Engineer: The target is a response regulatory domain-containing protein from Mesotoga: MKILIVEDEKNIVLSLKLMLEKMGHDVVCTRSGVEALEISRKISPDLVLLDIVLPGMDGFLVCQAMRKESDTSKTPIIFISALSREEDIKKAFNAGANEYIVKPFTPEKIRETVEKWL

The starting binder is a nanobody: DVQLQESGGGSVQAGGSLTLSCTASGLSLSRRVVGWYRQAPGKERELIATIGSGGGIWYKDSVQGRFIITRDNTGDNTKSTVTLQMNRLKPEDTAVYYCNTEDFDRGISTWGQGTRVTVSS

The two are predicted to dock like this:
């Protein structure tokens, strides 16, 4: 399966990439919300892991944009974010999120959540 | 006038089930984020489940696997009911339960008045 990681923090990207590659997935990473939209159109990922706090376009806007485009409108989007306020969780689901994981996360939580949506 | 109304609260023995419903007047819930919150005695109100505008669902860990949030958009978009089915209830689930919806574009938050759930050991 092809998974897109949209995350600005290098240690988080490395951790997620290692977990997902161990599960047998192909992983593409980007640090920018604008690039995430471009990459999504090119590669048509089977699932997106998305942080909220990104340079330029934040994760809420990325999610909204993907939902508006027919090619990505149904792609599973899992938010992974340090933001734990109830308002941020509800805002993610207002934007069309499928799941929300608060950092820090365990390998088990990532595996379970990814398997649910693939 | 926009109003939310919860129903279905009551008293039940531990291990039992209850179904809560949330309906609205003055708006449709069919494409809105709707959250179920609860407030136990002496505690702050907490979000326990939400259903998103596109149908994505989130549960707080304490209710995951026991509670089921659904939205029934029967017919056109003029009527919608958001339901919280609560199974395998525990005494710690005793609280007043509220439904809520947000209009993030306008910064408007709408709440029901709450329905009481009491779970006896």
């Amino acid at each position: 399966m092809k998974i897109l990681i949209v995350e600005d923090e290098k240690n988080i990207v490395l951790s997620l990439k290692l977990m997902l590659e161990k599960m047998g997935h192909d992983v593409v990473c980007t640090r920018s919300g604008v690039e995430a939209l471009e990459i999504s159109r090119k590669i048509s990922p089977d699932l997106v892991l998305l942080d909220i706090v990104l340079p330029g376009m934040d994760g809420f806007l990325v999610c909204q944009a993907m939902r508006k485009e027919s090619d990505t409108s149904k792609t599973p989007i899992i938010f992974i974010s340090a933001l734990s306020r109830e308002e941020d969780i509800k805002k993610a689901f207002n934007a069309g999120a499928n799941e929300y994981i608060v950092k820090p996360f365990t390998p088990e939580k990532i595996r379970e959540t990814v398997e649910k949506w693939l | 006038d926009v109003q939310l109304q919860e129903s279905g609260g009551g008293s039940v023995q531990a291990g039992g089930s209850l179904t809560l419903s949330c309906t609205a007047s003055g708006l449709s819930l069919s494409r809105r984020v709707v959250g179920w919150y609860r407030q136990a005695p002496g505690k702050e109100r907490e979000l326990i489940a939400t259903i998103g505008s596109g149908g994505g669902i989130w549960y707080k860990d304490s209710v995951q696997g026991r509670f089921i949030i659904t939205r029934d958009n029967t017919g056109d978009n003029t009527k919608s009911t958001v339901t919280l089915q609560m199974n395998r209830l525990k005494p710690e689930d005793t609280a007043v339960y509220y439904c809520n919806t947000e209009d993030f574009d306008r910064g408007i938050s709408t709440w029901g008045q709450g329905t009481r759930v009491t779970v006896s050991s």

Where do they meet?

Analyst: Mainly along the target helix from Glu86 to Ala95, numbering each chain sequentially rather than by an antibody scheme. Target Lys90 makes polar contacts with binder Tyr37, Asn100 and Glu102, while target Phe93 lies against binder Thr50 and Trp58. All structures and binding effects here are computed, not measured.

Engineer: What does Trp58Ser in the binder's CDR2 do to target engagement?

Analyst: Much weaker engagement is predicted. Trp58 rests against target Ile89 and Phe93, and with serine no reliable bound arrangement emerges. A small polar side chain probably cannot cover this hydrophobic patch.

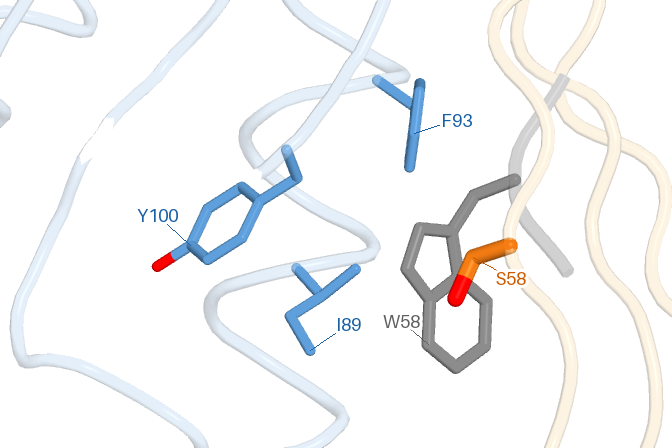
Trp58Ser, with the old side chain gray, the new one orange, and target Ile89, Phe93 and Tyr100 blue. Here and below, any dashes link polar atoms that lie close in one sampled model; the text follows the consensus of the predictions, so the two can differ.

Engineer: Might Gly54Tyr, also in CDR2, bind more poorly?

Analyst: No; it is expected to bind better and becomes the reference, the design that changes are built on and compared with. Glycine has no steady contact, whereas tyrosine lies against target Arg67 and Gly96 and hydrogen-bonds to the Arg67 backbone. Binder Ser53 also gains a hydrogen bond to the backbone of target Phe93.

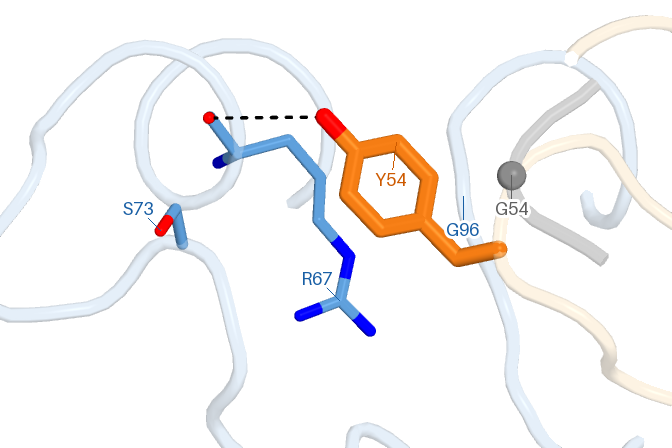
Gly54Tyr near target Arg67, Ser73 and Gly96.

Engineer: Is the neighboring Ser53Gly variant predicted to bind more strongly?

Analyst: No, predicted binding is far weaker. Serine hydrogen-bonds to the target backbone at Phe93 and Asn94, while glycine holds no steady contact. Glycine may leave the loop too flexible, and new contacts from binder Val33 and Tyr54 do not compensate.

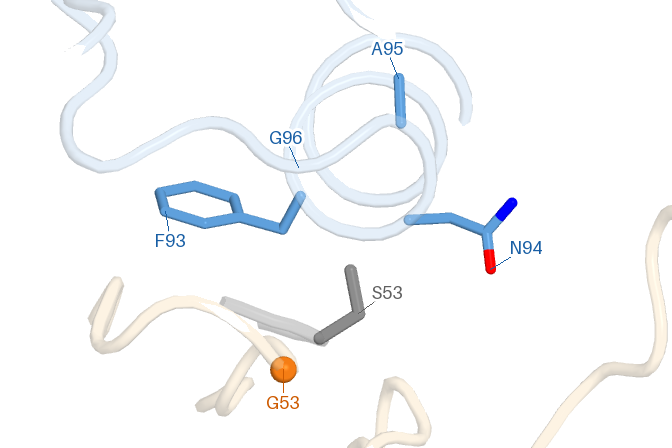
Ser53Gly beside target Phe93, Asn94, Ala95 and Gly96.

Engineer: Predict the consequence of Val33Leu in CDR1 with Ile57Thr in CDR2.

Analyst: Stronger engagement is expected, and both changes enter the reference. The longer leucine keeps valine's contacts with target Lys90 and Asn94 and also reaches Phe93. Binder position 57 trades a backbone hydrogen bond with target Asn98 for glancing contacts, and binder Asn100 loses its bond to target Lys90. Better packing may outweigh those losses, but neither change is tested alone.

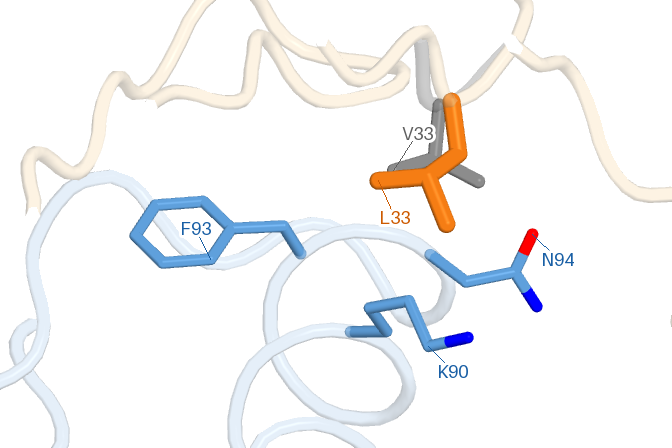
Val33Leu against target Lys90, Phe93 and Asn94.

Engineer: Might Glu102Asp in CDR3 bind more poorly?

Analyst: Yes, much poorer binding is expected. Both acids form a salt bridge with target Lys90, but the shorter aspartate no longer packs against it. Reach seems to matter as well as charge, even though glutamate sits near the like-charged target Glu87.

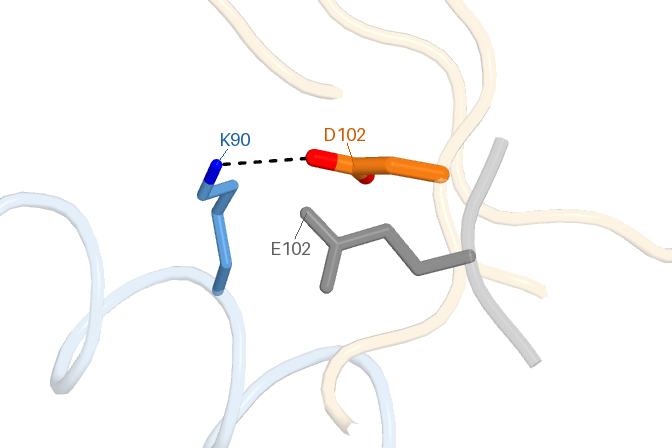
Glu102Asp beside target Lys90.

Engineer: Is Ser53Gly with Trp58Arg predicted to bind more strongly?

Analyst: No, modelled binding is much weaker. Arginine still meets target Ile89 and Phe93 and adds a hydrogen bond to the Tyr100 backbone, but glycine loses serine's bonds. Binder Leu33 also loses contact with target Phe93 and Asn94. Ser53Gly is already costly alone, so arginine's share is unclear.

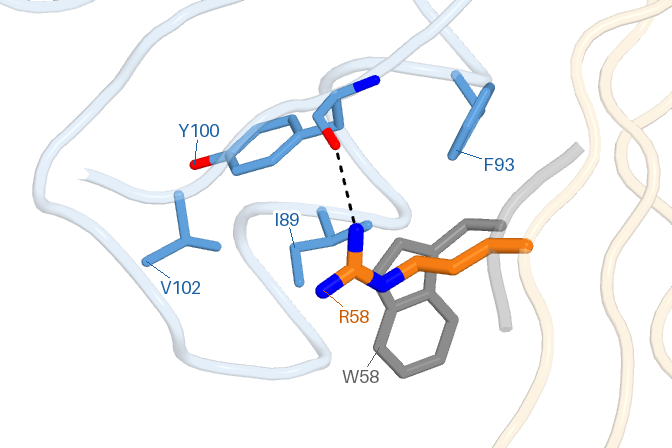
Trp58Arg with target Ile89, Phe93, Tyr100 and Val102.

Engineer: What follows for engagement from Phe104His in CDR3?

Analyst: A large drop is predicted. Phenylalanine spans target Lys90, Lys91 and Asn94, while histidine touches only Asn94, and binder Ser53 loses its bonds to target Phe93. Lysines have long hydrocarbon stems, which probably suit a nonpolar ring better than a smaller, polar one.

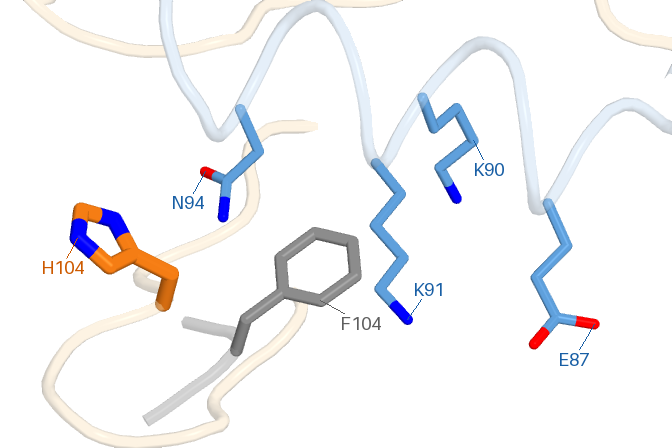
Phe104His near target Glu87, Lys90, Lys91 and Asn94.

Engineer: Might the Tyr54Arg variant bind more poorly?

Analyst: Yes, poorer binding is expected. Arginine keeps tyrosine's contacts with target Arg67 and Gly96 and hydrogen-bonds to the target backbone at Arg67 and Ser73. However, it brings a positive charge close to Arg67, and the repulsion may outweigh those bonds.

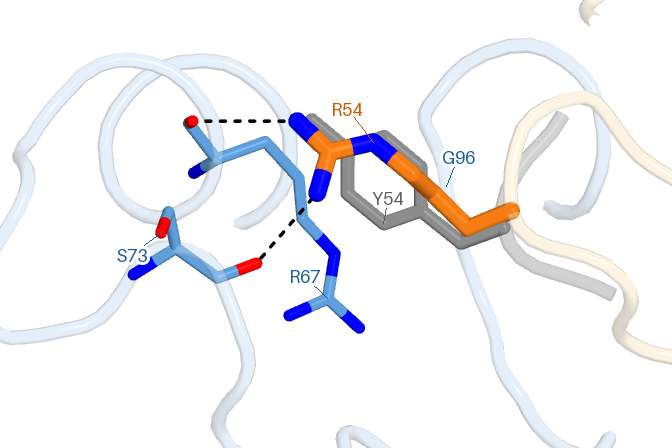
Tyr54Arg near target Arg67, Ser73 and Gly96.

Engineer: Is the reversion Tyr54Gly predicted to bind more strongly?

Analyst: No, it is computed to bind more weakly. Glycine loses target Arg67 and only grazes Gly96, and binder Ser53 gives up one bond to target Phe93. This supports the idea that the ring usefully extends the interface.

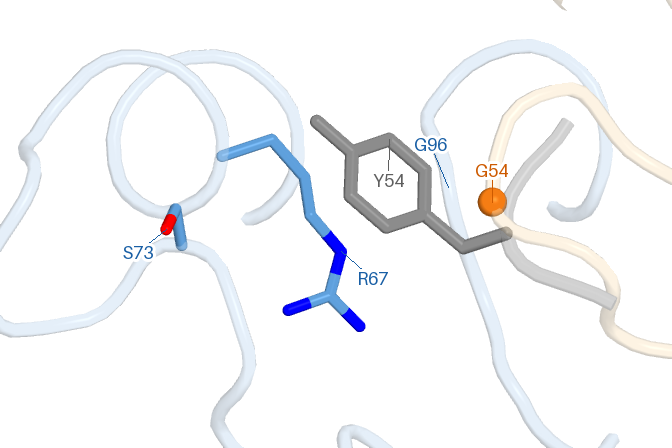
Tyr54Gly with target Arg67, Ser73 and Gly96.

Engineer: Predict the consequence of Phe104Asn.

Analyst: Far weaker engagement is expected. Asparagine touches and hydrogen-bonds to target Asn94 but leaves Lys90 and Lys91. Binder Leu33 and Ser53 also lose interactions with target Phe93. One new hydrogen bond seems a poor exchange for the ring's broad contact.

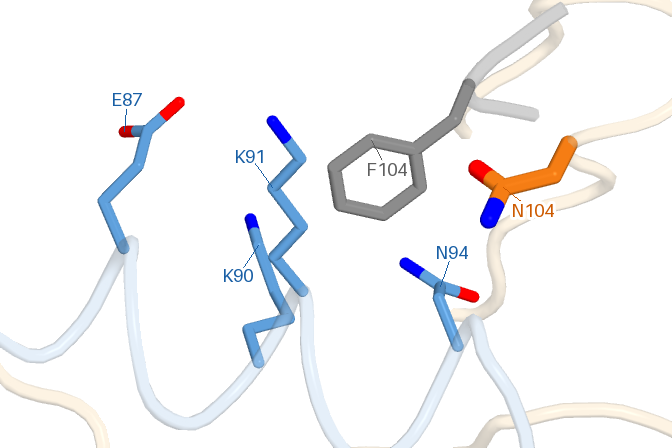
Phe104Asn near target Glu87, Lys90, Lys91 and Asn94.

Engineer: Might Leu33Ser bind more poorly?

Analyst: Yes, predicted binding is much poorer. Leucine bridges target Lys90, Phe93 and Asn94, whereas serine reaches only Asn94. This central position appears to need nonpolar bulk.

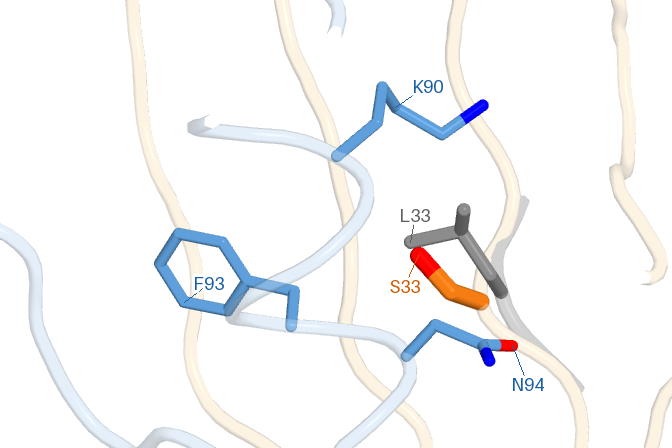
Leu33Ser beside target Lys90, Phe93 and Asn94.

Engineer: Is Phe104Arg predicted to bind more strongly?

Analyst: No, it is expected to bind far more weakly. Arginine contacts target Asn94 and bonds to its backbone, but loses the packing against Lys90 and Lys91. Binder Leu33 and Ser53 again lose interactions with target Phe93. Length apparently cannot replace a nonpolar ring, and positive charge may be unwelcome beside two lysines.

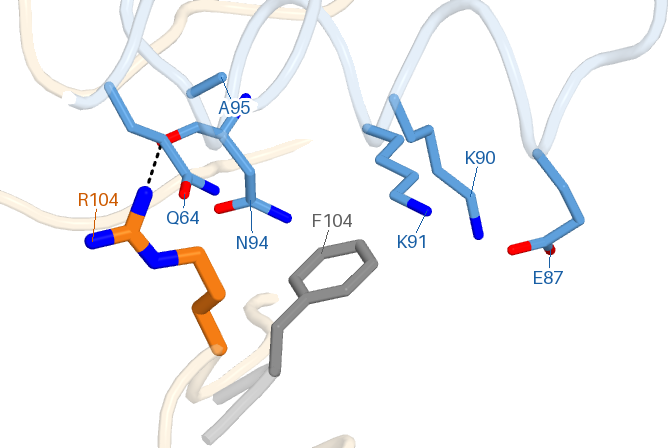
Phe104Arg with target residues including Lys90, Lys91 and Asn94.

Engineer: What do Thr50Trp and Ser53Leu, both in CDR2, do together?

Analyst: Predicted engagement falls sharply. In the reference, threonine touches target Phe93 and serine bonds to the helix backbone, but the variant has no dependable placement on the target. The larger side chains may crowd the interface, though neither can be singled out.

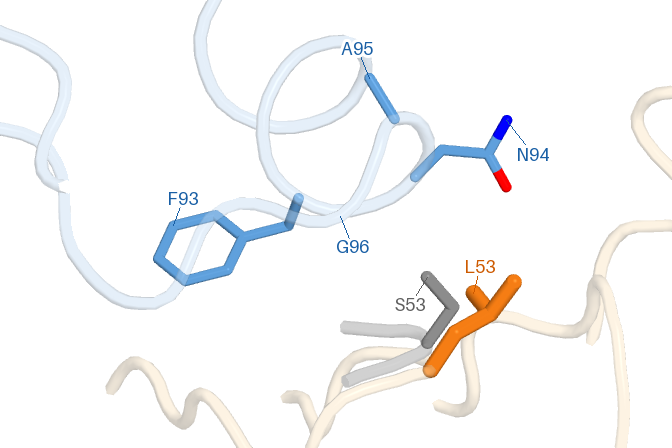
Ser53Leu beside target Phe93, Asn94, Ala95 and Gly96.

Engineer: Might Trp58Leu bind more poorly?

Analyst: Yes, poorer binding is expected. Leucine still meets target Ile89 and Phe93, but binder Thr50 loses its contact with that phenylalanine, and binder Leu47 loses its backbone bond to target Glu86. Tryptophan's broad ring may help seat the surrounding surface.

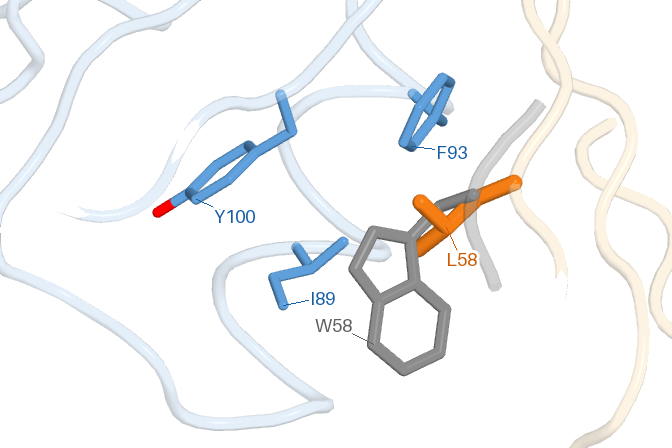
Trp58Leu near target Ile89, Phe93 and Tyr100.

Engineer: Is Ser53Pro predicted to bind more strongly?

Analyst: Yes, modelled binding is stronger, and this becomes the reference. Proline gives up serine's hydrogen bonds to target Phe93 and Asn94 and nestles against Asn94, while binder Tyr54 gains contact with target Ala95. Those bonds therefore seem dispensable. Proline's rigidity may hold the loop in a useful shape, which would also fit the loss with flexible glycine.

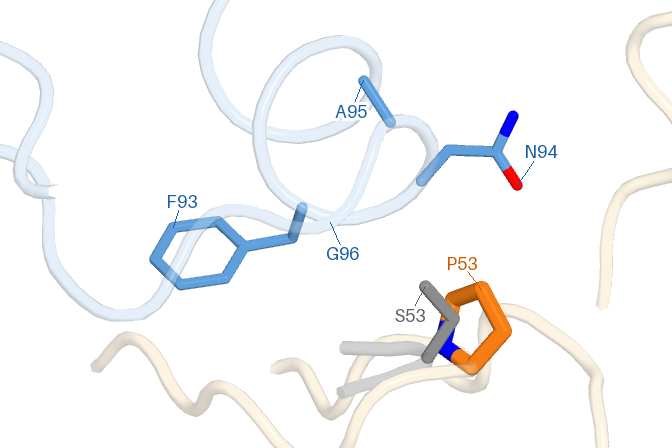
Ser53Pro beside target Phe93, Asn94, Ala95 and Gly96.

Engineer: Predict the consequence of Leu33Gly with Tyr54Ile.

Analyst: Much weaker engagement is expected. Glycine loses target Lys90 and Phe93 and merely brushes Asn94, while isoleucine keeps target Arg67 and Gly96 but loses Ala95. Binder Glu102 and Phe104 lose packing too. Gains elsewhere, including a salt bridge from binder Lys60 to target Glu86, do not compensate. Leu33Ser suggests that lost bulk contributes, but the two changes are not separated.

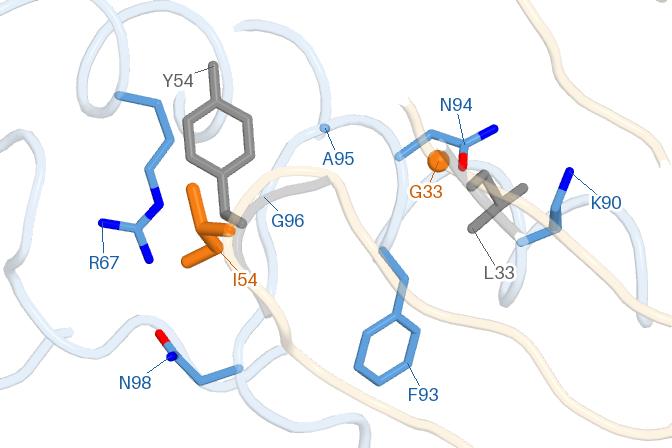
Tyr54Ile and Leu33Gly with target residues including Arg67, Lys90, Phe93, Asn94 and Gly96.

Engineer: Might Trp58Glu bind more poorly?

Analyst: Yes, poorer binding is predicted. Glutamate keeps contact with target Phe93 but loses Ile89, and binder Leu47, Thr50 and Tyr54 each lose an interaction, although Tyr54 gains a backbone bond to target Asn98. A charge probably suits this hydrophobic patch poorly.

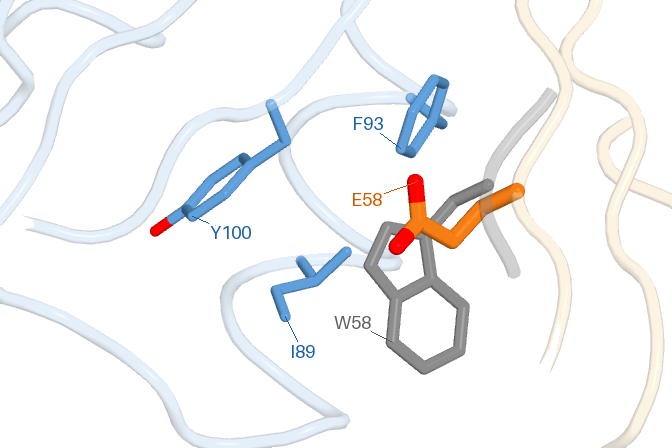
Trp58Glu near target Ile89, Phe93 and Tyr100.

Engineer: Which design comes out best overall?

Analyst: The one carrying Val33Leu, Ser53Pro, Gly54Tyr and Ile57Thr. Its interface is modelled with confidence, and it is predicted to bind far better than the start: DVQLQESGGGSVQAGGSLTLSCTASGLSLSRRLVGWYRQAPGKERELIATIGPYGGTWYKDSVQGRFIITRDNTGDNTKSTVTLQMNRLKPEDTAVYYCNTEDFDRGISTWGQGTRVTVSS

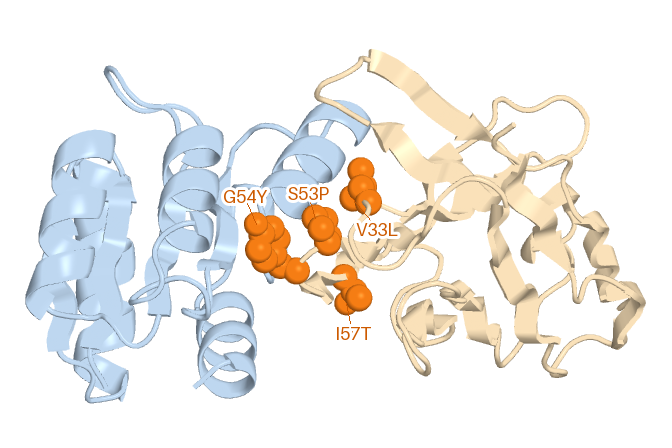
The final complex, with the target pale blue, the binder pale orange, and side chains that differ from the start as orange spheres.

Engineer: What does this target want from a binder?

Analyst: The predictions favor close, largely nonpolar coverage of its helix. On the binder, that means a broad aromatic ring, Trp58, over target Ile89 and Phe93; a sizeable aliphatic side chain, Leu33, across target Lys90, Phe93 and Asn94; and a nonpolar ring, Phe104, against target Lys90, Lys91 and Asn94.

Target Lys90 also takes a hydrogen bond from binder Tyr37 and a salt bridge from binder position 102, where the longer glutamate is preferred. Binder Leu47 and Thr50 add supporting contacts, though neither they nor Tyr37 are varied alone. Near the helix end, the favored binder pair is a rigid Pro53 and an aromatic Tyr54 that reaches target Arg67, Ala95 and Gly96.

The predictions disfavor glycine at binder positions 53 and 54, shrinking the side chains at 33, 58 or 102, polar replacements at 104, and positive charge facing target Arg67. In these variants, a new hydrogen bond does not make up for losing broad packing.